Designing an antibody against NAD kinase

The target is NAD kinase from Syntrophomonas wolfei subsp. wolfei, an enzyme that phosphorylates NAD to make NADP. The site combines helix ends, loops and strands, with a charged stretch beside a patch of nonpolar side chains.

Target sequence: MKIILVNNRFKENTEKKAQEIAGQLSALNVEVIIDNGLDEPYAGTVDFIMVLGGDGTMLRAARRYGQRAIPVLGVNMGTVGFLSNIEINELAEYLPLILREEYSLEARMMLEVAVFQQQSLLTRVFCLNELLLRSNSPRMLSFALEISGQKLEPYRGDGLIVSTTTGSTAYSLSAGGPIADPQLDAFIVTPVASHIINKRPLVVSPEREISLHLLEEREAIIGIDGQIKMDFGAENRVLIKRAPHPLLMVNLKAKPFFTSIDRSLQRQ

Starting antibody Fv: VH: QVQLVQSGAEVKKPGSSVKVSCKASGGTFSSYAIHWVRQAPGQGLEWMGVIIPILGTADYNQRFKGRVTITADESTSTAYMELSSLRSEDTAVYYCARGHTWKTSHGYFDYWGQGTLVTVSS VL: DIVMTQTPLSLSVTPGQPASISCRSSQSLLHSIGFTYLHWYLQKPGQSPQLLIYLGSNRASGVPDRFSGSGSGTDFTLKISRVEAEDVGVYYCMQALQTPLTFGQGTKLEIK

Backbone model:
Amino acid sequence: MKIILVNNRFKENTEKKAQEIAGQLSALNVEVIIDNGLDEPYAGTVDFIMVLGGDGTMLRAARRYGQRAIPVLGVNMGTVGFLSNIEINELAEYLPLILREEYSLEARMMLEVAVFQQQSLLTRVFCLNELLLRSNSPRMLSFALEISGQKLEPYRGDGLIVSTTTGSTAYSLSAGGPIADPQLDAFIVTPVASHIINKRPLVVSPEREISLHLLEEREAIIGIDGQIKMDFGAENRVLIKRAPHPLLMVNLKAKPFFTSIDRSLQRQ
Amino acid sequence: QVQLVQSGAEVKKPGSSVKVSCKASGGTFSSYAIHWVRQAPGQGLEWMGVIIPILGTADYNQRFKGRVTITADESTSTAYMELSSLRSEDTAVYYCARGHTWKTSHGYFDYWGQGTLVTVSS
Amino acid sequence: DIVMTQTPLSLSVTPGQPASISCRSSQSLLHSIGFTYLHWYLQKPGQSPQLLIYLGSNRASGVPDRFSGSGSGTDFTLKISRVEAEDVGVYYCMQALQTPLTFGQGTKLEIK
Repeated sequence: MKIILVNNRFKENTEKKAQEIAGQLSALNVEVIIDNGLDEPYAGTVDFIMVLGGDGTMLRAARRYGQRAIPVLGVNMGTVGFLSNIEINELAEYLPLILREEYSLEARMMLEVAVFQQQSLLTRVFCLNELLLRSNSPRMLSFALEISGQKLEPYRGDGLIVSTTTGSTAYSLSAGGPIADPQLDAFIVTPVASHIINKRPLVVSPEREISLHLLEEREAIIGIDGQIKMDFGAENRVLIKRAPHPLLMVNLKAKPFFTSIDRSLQRQ
Repeated sequence: QVQLVQSGAEVKKPGSSVKVSCKASGGTFSSYAIHWVRQAPGQGLEWMGVIIPILGTADYNQRFKGRVTITADESTSTAYMELSSLRSEDTAVYYCARGHTWKTSHGYFDYWGQGTLVTVSS
Repeated sequence: DIVMTQTPLSLSVTPGQPASISCRSSQSLLHSIGFTYLHWYLQKPGQSPQLLIYLGSNRASGVPDRFSGSGSGTDFTLKISRVEAEDVGVYYCMQALQTPLTFGQGTKLEIK
């Protein structure tokens, strides 16, 4: 059995805790790979991913490993979030179930984001929460949104968010988008400070393709999960689709989304 | 309570196909492996294959050499086993069973369907 | 494929007496993390199989404590400390270490 431990090297306790857990697992003949974000993602076959930290560490794990159909467990290290399942002090209790593979899985839709320069693919990335298109200057953007080849009236404002349902409680919410049940597959398209009054958030079928490009020369940025930034100009376009594979989140402990939603949002 | 309810008995001619359904209720469907096991009259148990609905991944016993297809419909919590090019030797009771895990191996079968008799007569 | 061999294939037991069923695998069923991927099932007359023992020695929910599993590597034993009339049926071992999953031939238990 081979397990990846994902931590955030900038959080003092997670690095030491990851080494402690790795030692415990190695004593049980479990091979452990530690991913602290410094090296390339581990490319070999693994059975399980354990994320030690908050939602941000889970987002990195999802981008690195989410397309590989590997179970991912969020272990909370102190900061309340939406993506952890158990607390670090409960890990010893649940470790036997993890090793016996006695847990259920929940699928979370991801985005596939392809950025082009003219007709050439520059990069392809996956994300769990959202893509953000935003101005990189005090000036507004003018940009086009197409949904499965259907051109909407031009947008003018600070930008646009294309979110998964999991991302509905992140930037999309702050920009006025709805809270969505993370078990649904959908895109949530939320304008950011739109100058055009009738541009409302859209809920879009996950089978659609979403395209964005600028209508005039401006400095813009594509943001991925609030953690990756890419320059975006008039020569670029981005295509957004449902990713081929969902993130497989491990469920060891019941965490009802609706009964916990007010509590989780109050802590943001 | 988890329950697995299978479709009714069928009588088939050699060379035809059969599709047996297995509907799960009373629990989570998509994240547990669904296995198919058959038992010819007076014989032991034979594993046919497995599906993991959340992944859409299936694995088969090579003894059936592509004659078996296992699928799942998450919206109805139903797994299906289709056996084609039927022979008289395929006369058996066909069971579905739920593994305790999402994997194609390691599983123990904690819930079983009632069985579906398929009779292949010339 | 991993071949599973059960002995005996048939067993007649006086009520209240012990019974023992052996299962042997063509290769080790012990995983490197210490689990043995061997399971036992009982098929009572006219019924679907039911789980008795999982991972070599663990009793399934609702299984009486007169049933026990033991063994290691390639040799496994199911024991019934005192056979009762309700224990009649066919007992199967199954390996789940790798696909294809394979069963033993079955051991038919009858009351004398």

Residues are numbered sequentially along each chain. Every structure and every effect on binding described here comes from computation, not from an experiment.

At the start, heavy-chain Ile54, Leu55 and Trp102 cover the target's nonpolar Pro71, Leu105 and Leu248. Polar residues of CDR-H3, the third heavy-chain binding loop, meet the target's Asp47, Glu101 and Glu102. The light chain rests against target Met1, Val30, Leu99 and Arg100.

1. What happens with heavy-chain S31H and light-chain T36N? The pair comes out slightly behind the starting design in the prediction. In CDR-H1, histidine keeps serine's contacts with target Ser104 and Leu105 and adds a hydrogen bond to Ser104, while light-chain position 36 stays off the target. Elsewhere, heavy-chain Lys103 loses its salt bridge to target Asp47, which may offset the added bond.

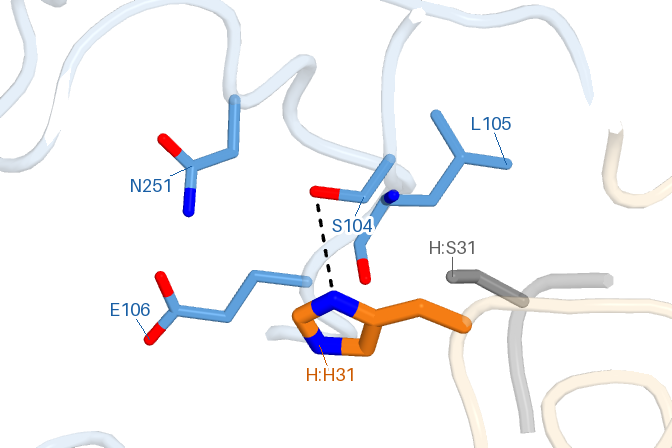
Heavy-chain S31H near target Ser104, Leu105, Glu106 and Asn251, with the old side chain gray, the new one orange and target residues blue. Throughout, dashed lines are the polar contacts of just the one model drawn; some don't hold up in repeat predictions, and the text doesn't count them.

2. How does light-chain T36N/H39Y fare? It underperforms badly in silico. Neither CDR-L1 residue has a steady target contact beforehand, and afterward the antibody cannot be placed reliably. The larger tyrosine might disturb the packing beneath the loops, but there are no contacts to confirm this.

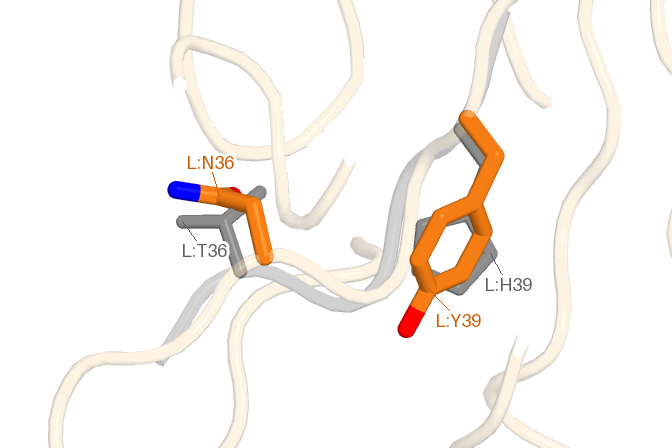
Light-chain T36N/H39Y, with no target residue close enough to draw.

3. What if light-chain T36N comes with heavy-chain H35S? The prediction is about level, so the starting antibody remains the working design. Neither position engages the target before or after. Heavy-chain Lys103 again loses its salt bridge to target Asp47, suggesting that this loss need not be costly.

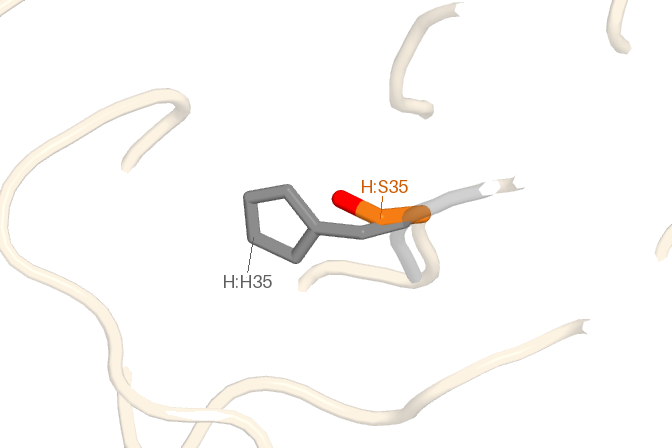
Heavy-chain H35S, with no target residue near enough to show.

4. And if light-chain T36N comes with heavy-chain G99S? This pair comes out ahead in the prediction and enters the working design. Neither position holds a target contact, so the interface offers no direct explanation. Serine is less flexible than glycine and may steady the base of CDR-H3, though this step does not separate the two mutations.

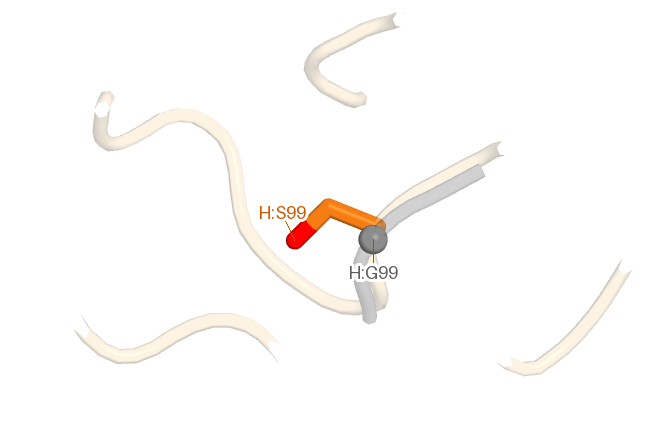
Heavy-chain G99S, with no target residue within drawing range.

5. What does heavy-chain G56D/S99G do? It is expected to hurt slightly and is dropped. Position 56 in CDR-H2 gains a negative charge and position 99 returns to glycine, both without engaging the target. Light-chain His31, however, stops resting against target Met1. Either mutation could be responsible.

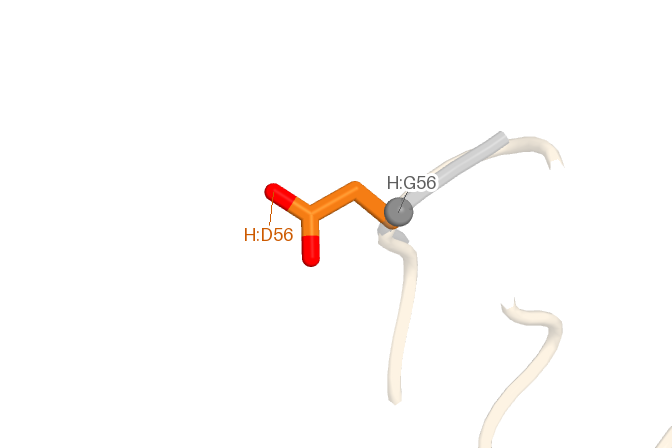
Heavy-chain G56D, with no target residue close enough to appear.

6. How does heavy-chain T57Y/S99G compare with the working design? It falls slightly behind in the prediction. The tyrosine finds no lasting partner, and light-chain His31 again loses target Met1. This step and the previous one share the return to glycine, which suggests, without proving, that heavy-chain Ser99 is useful.

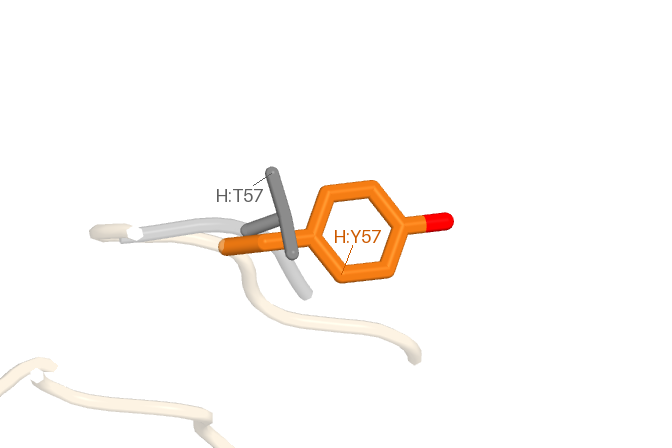
Heavy-chain T57Y, with no target residue near enough to draw.

7. What comes of light-chain H31R/S32D/F35M, all in CDR-L1? The trio underperforms in silico. Arg31 only grazes target Met1, where histidine sat snugly. Asp32 keeps the backbone hydrogen bond to target Asn29, and Met35 takes over phenylalanine's contacts with target Leu99 and Arg100. Heavy-chain Leu55 also shifts from target Leu248 to Ala69, so the cause is hard to locate.

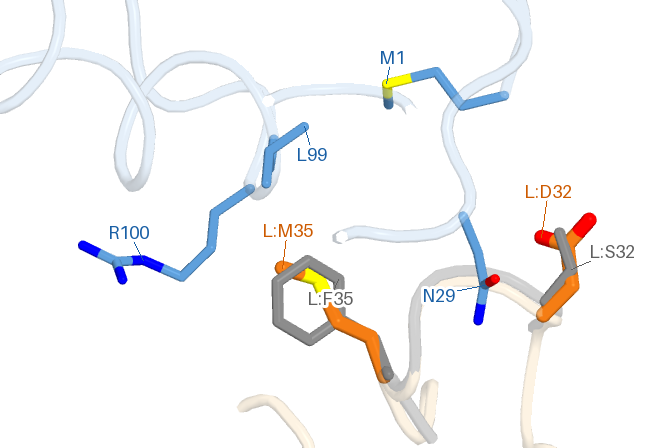
Light-chain S32D/F35M beside target Met1, Asn29, Leu99 and Arg100.

8. What about light-chain H31R/F35L? It outperforms the working design in silico, and both mutations are kept. Arg31 trades histidine's packing for glancing contact with target Met1 and Asp47, and Leu35 holds target Arg100 but gives up Leu99. Heavy-chain His106 now leans against target Glu101. A positive charge may suit the neighborhood of Asp47, but the difference from step 7 could also reflect leucine or the retained light-chain Ser32.

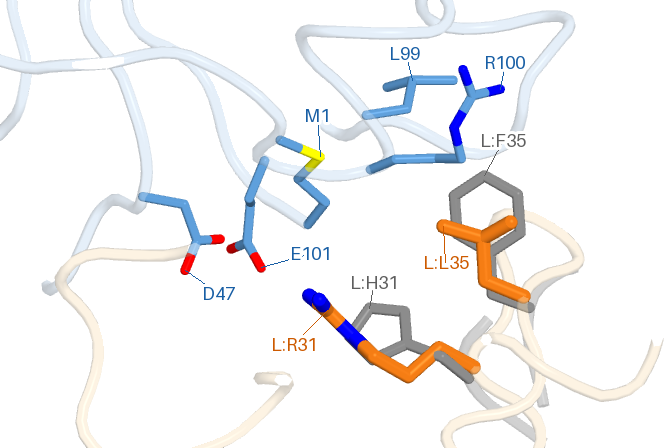
Light-chain H31R/F35L among target Met1, Asp47, Leu99, Arg100 and Glu101.

9. Where do heavy-chain T57R and light-chain S32D lead? They come out behind in the prediction. The arginine has no steady partner, and the aspartate preserves serine's backbone bond to target Asn29. Heavy-chain Ser31 loses its packing against target Ser104 and Leu105, although it gains a hydrogen bond to the Leu105 backbone. New packing against target Glu106 and Met1 does not appear to compensate.

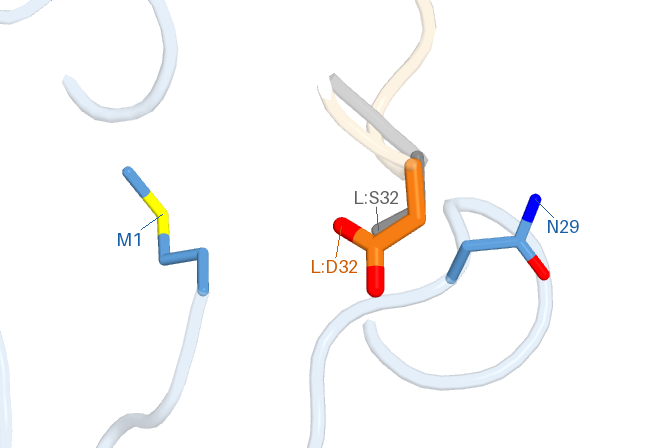
Light-chain S32D beside target Met1 and Asn29.

10. How does CDR-H3 respond to heavy-chain H100R/W102F? The pair is expected to hurt. His100 bonds to the backbone of target Arg100 and lies against Glu102, whereas its arginine replacement merely brushes target Glu101 and Tyr103. Phenylalanine keeps tryptophan's contacts with target Pro71 and Leu105 and adds Tyr103. Losing the compact histidine's hydrogen bond is a plausible cause, though the smaller ring at position 102 may also contribute.

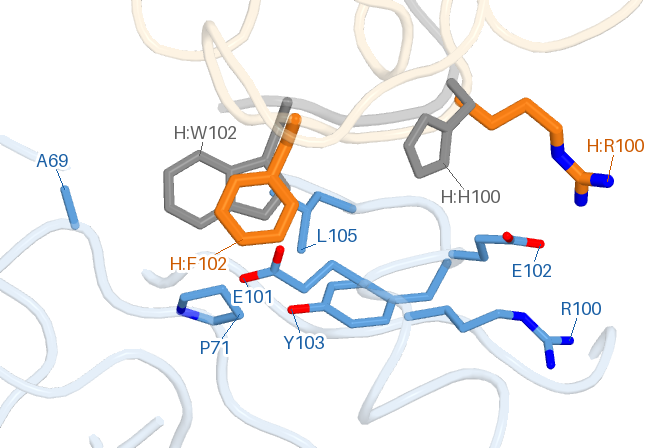
Heavy-chain H100R/W102F with target residues including Pro71, Arg100, Glu102, Tyr103 and Leu105.

11. What does light-chain S32D do alone? It underperforms in silico. The backbone bond to target Asn29 persists and a hydrogen bond to the backbone of target Met1 appears, among other gains, while heavy-chain Ser31 again loses its packing. Extra bonds do not guarantee a better prediction. One inference is that aspartate is costly to shield from water at an already acidic site without a compensating salt bridge.

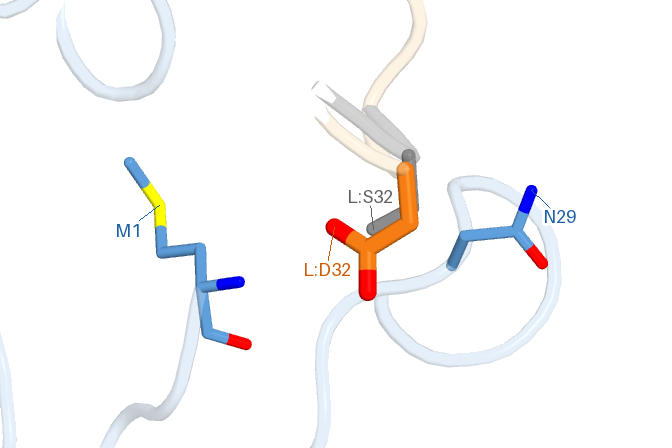
Light-chain S32D, shown with target Met1 and Asn29.

12. What follows from heavy-chain T57R with light-chain L55F? The pair edges slightly ahead in the prediction and joins the working design. Arg57 just reaches target Ala69, and in CDR-L2 phenylalanine replaces leucine against target Arg100. Heavy-chain Tyr32 gains contact with target Ser104, and heavy-chain Trp102 a hydrogen bond to target Tyr103. An aromatic face can pair well with arginine, but either mutation may supply the gain.

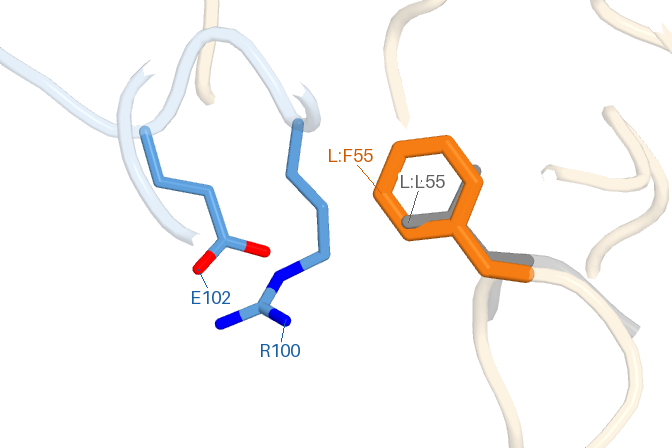
Light-chain L55F near target Arg100 and Glu102.

13. What is the effect of heavy-chain S30K/V50G? It roughly ties in silico and is not kept. Lys30 comes to skim target Ala107, while position 50 remains out of contact. Target Asp47 switches its salt bridge from heavy-chain Lys103 to light-chain Arg31. Other light-chain contacts grow as heavy-chain Ser31 and Trp102 each give some up, so gains and losses may cancel.

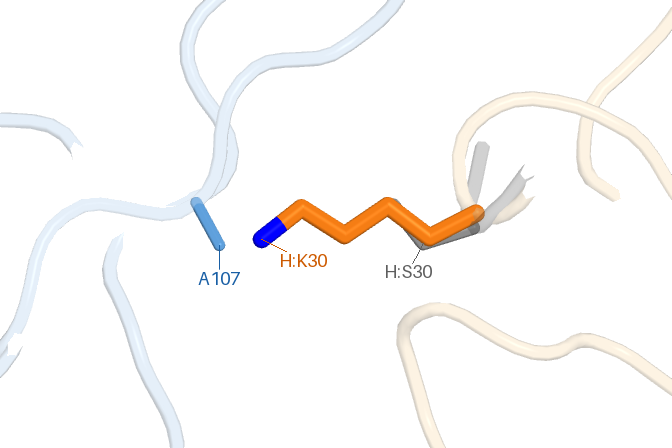
Heavy-chain S30K beside target Ala107.

14. How does light-chain S32D fare in the present working design? It comes out behind in the prediction once more. Its backbone bond to target Asn29 is unchanged. Heavy-chain Ile54 and Leu55 gain packing against target Glu106 and Leu248, while heavy-chain Trp102 loses its bond to target Tyr103. These shifts differ from those of step 11, yet the outcome repeats, which points toward the aspartate itself.

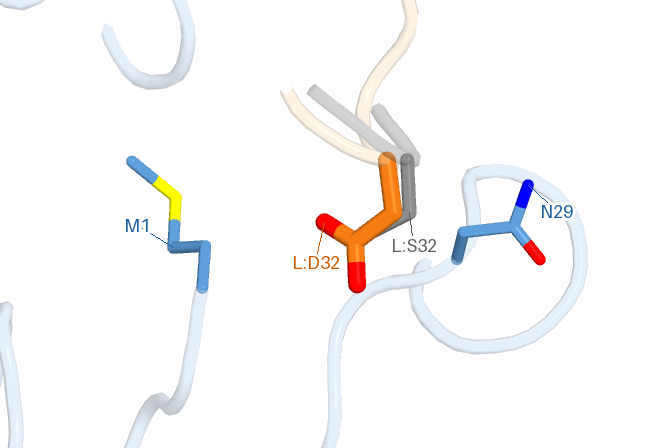
Light-chain S32D next to target Met1 and Asn29.

15. What happens with light-chain S32D/N58D? The prediction is about even, and the working design stays. Asp32 keeps the bond to target Asn29, while Asp58 in CDR-L2 forms a salt bridge with target Arg100, where asparagine had no steady contact. Only N58D distinguishes this from step 14, so it appears to offset S32D, probably because this negative charge has a positive partner.

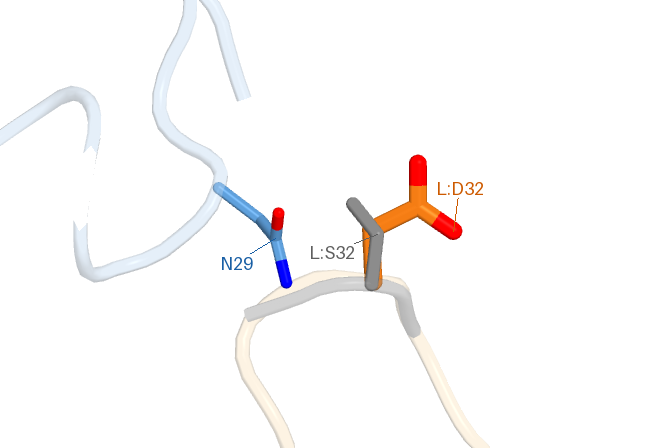
Light-chain S32D beside target Asn29.

16. What does heavy-chain L55Y bring? It is expected to hurt severely. Leucine at this CDR-H2 position sits against target Ala69, and with tyrosine the complex has no dependable predicted arrangement. A bulky ring with a polar tip may not fit the nonpolar spot that leucine occupies, though the uncertain structure cannot establish that.

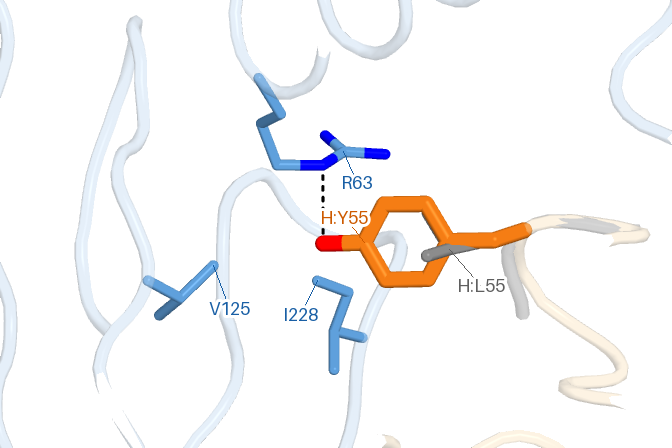
Heavy-chain L55Y, with the previous antibody laid onto the new pose and target Arg63, Val125 and Ile228 drawn.

17. How does heavy-chain S30K/G56S/S105T perform? It comes out slightly ahead in the prediction, and all three mutations are kept. Lys30 makes a faint new contact with target Ala107, and the other two positions stay off the target. Heavy-chain Leu55 regains target Leu248, but heavy-chain Trp102 loses its bond to Tyr103, and heavy-chain Lys103 its Asp47 salt bridge and Glu101 packing. These mixed changes do not clearly explain the gain.

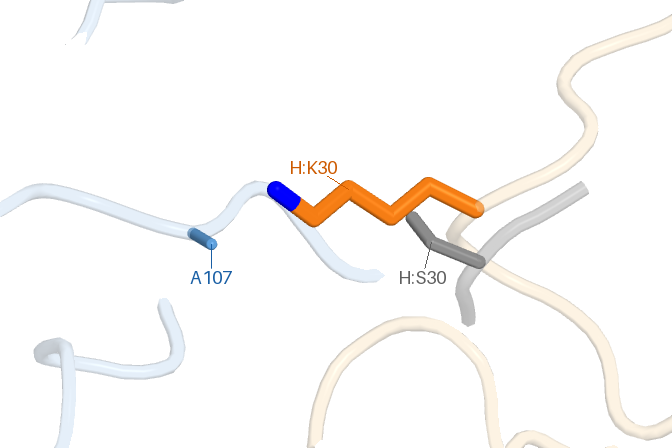
Heavy-chain S30K, shown with target Ala107.

The design from step 17 is the best overall, far ahead of the start in the prediction and with a confidently modelled interface. It carries heavy-chain S30K/G56S/T57R/G99S/S105T and light-chain H31R/F35L/T36N/L55F.

Final sequence: VH: QVQLVQSGAEVKKPGSSVKVSCKASGGTFKSYAIHWVRQAPGQGLEWMGVIIPILSRADYNQRFKGRVTITADESTSTAYMELSSLRSEDTAVYYCARSHTWKTTHGYFDYWGQGTLVTVSS VL: DIVMTQTPLSLSVTPGQPASISCRSSQSLLRSIGLNYLHWYLQKPGQSPQLLIYFGSNRASGVPDRFSGSGSGTDFTLKISRVEAEDVGVYYCMQALQTPLTFGQGTKLEIK

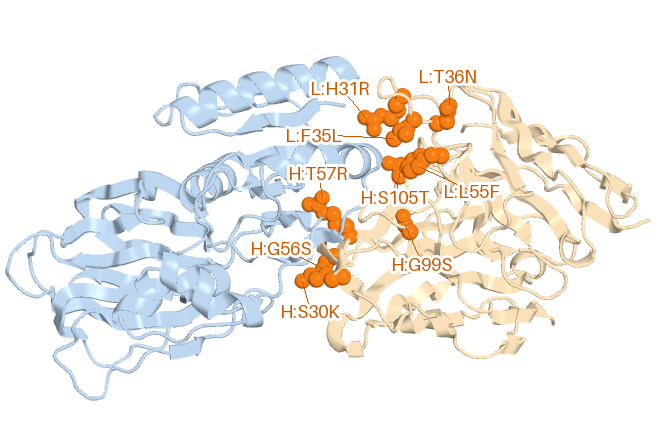
The final complex, with the target pale blue, the antibody pale orange and side chains that differ from the start as orange spheres.

The predictions favor a binder that covers the target's Ala69, Pro71, Leu105, Ala107 and Leu248 with nonpolar side chains, here aliphatic heavy-chain Ile54 and Leu55 and aromatic Trp102. Beside them, small heavy-chain Ser31 bonds to the backbone of target Leu105. The charged stretch calls for polar partners: heavy-chain His100 for the backbone of target Arg100, heavy-chain Lys103 and His106 for target Glu101, and heavy-chain Tyr108 for target Glu102.

On the light chain, the favored arrangement puts Leu35 and Phe55 against target Arg100, Ile33 against target Met1, and neutral Ser32 by target Asn29. Light-chain Asp58 looks useful opposite target Arg100, though it is seen only alongside S32D. Positions outside the contact surface also seem to matter, as heavy-chain Ser99 with light-chain Asn36 suggests.

The predictions argue most directly against tyrosine at heavy-chain 55 and aspartate at light-chain 32. They also disfavor heavy-chain H100R/W102F and, strongly, light-chain T36N/H39Y, each judged only as a pair. Overall, they favor preserving the heavy-chain contact core and refining the residues around it.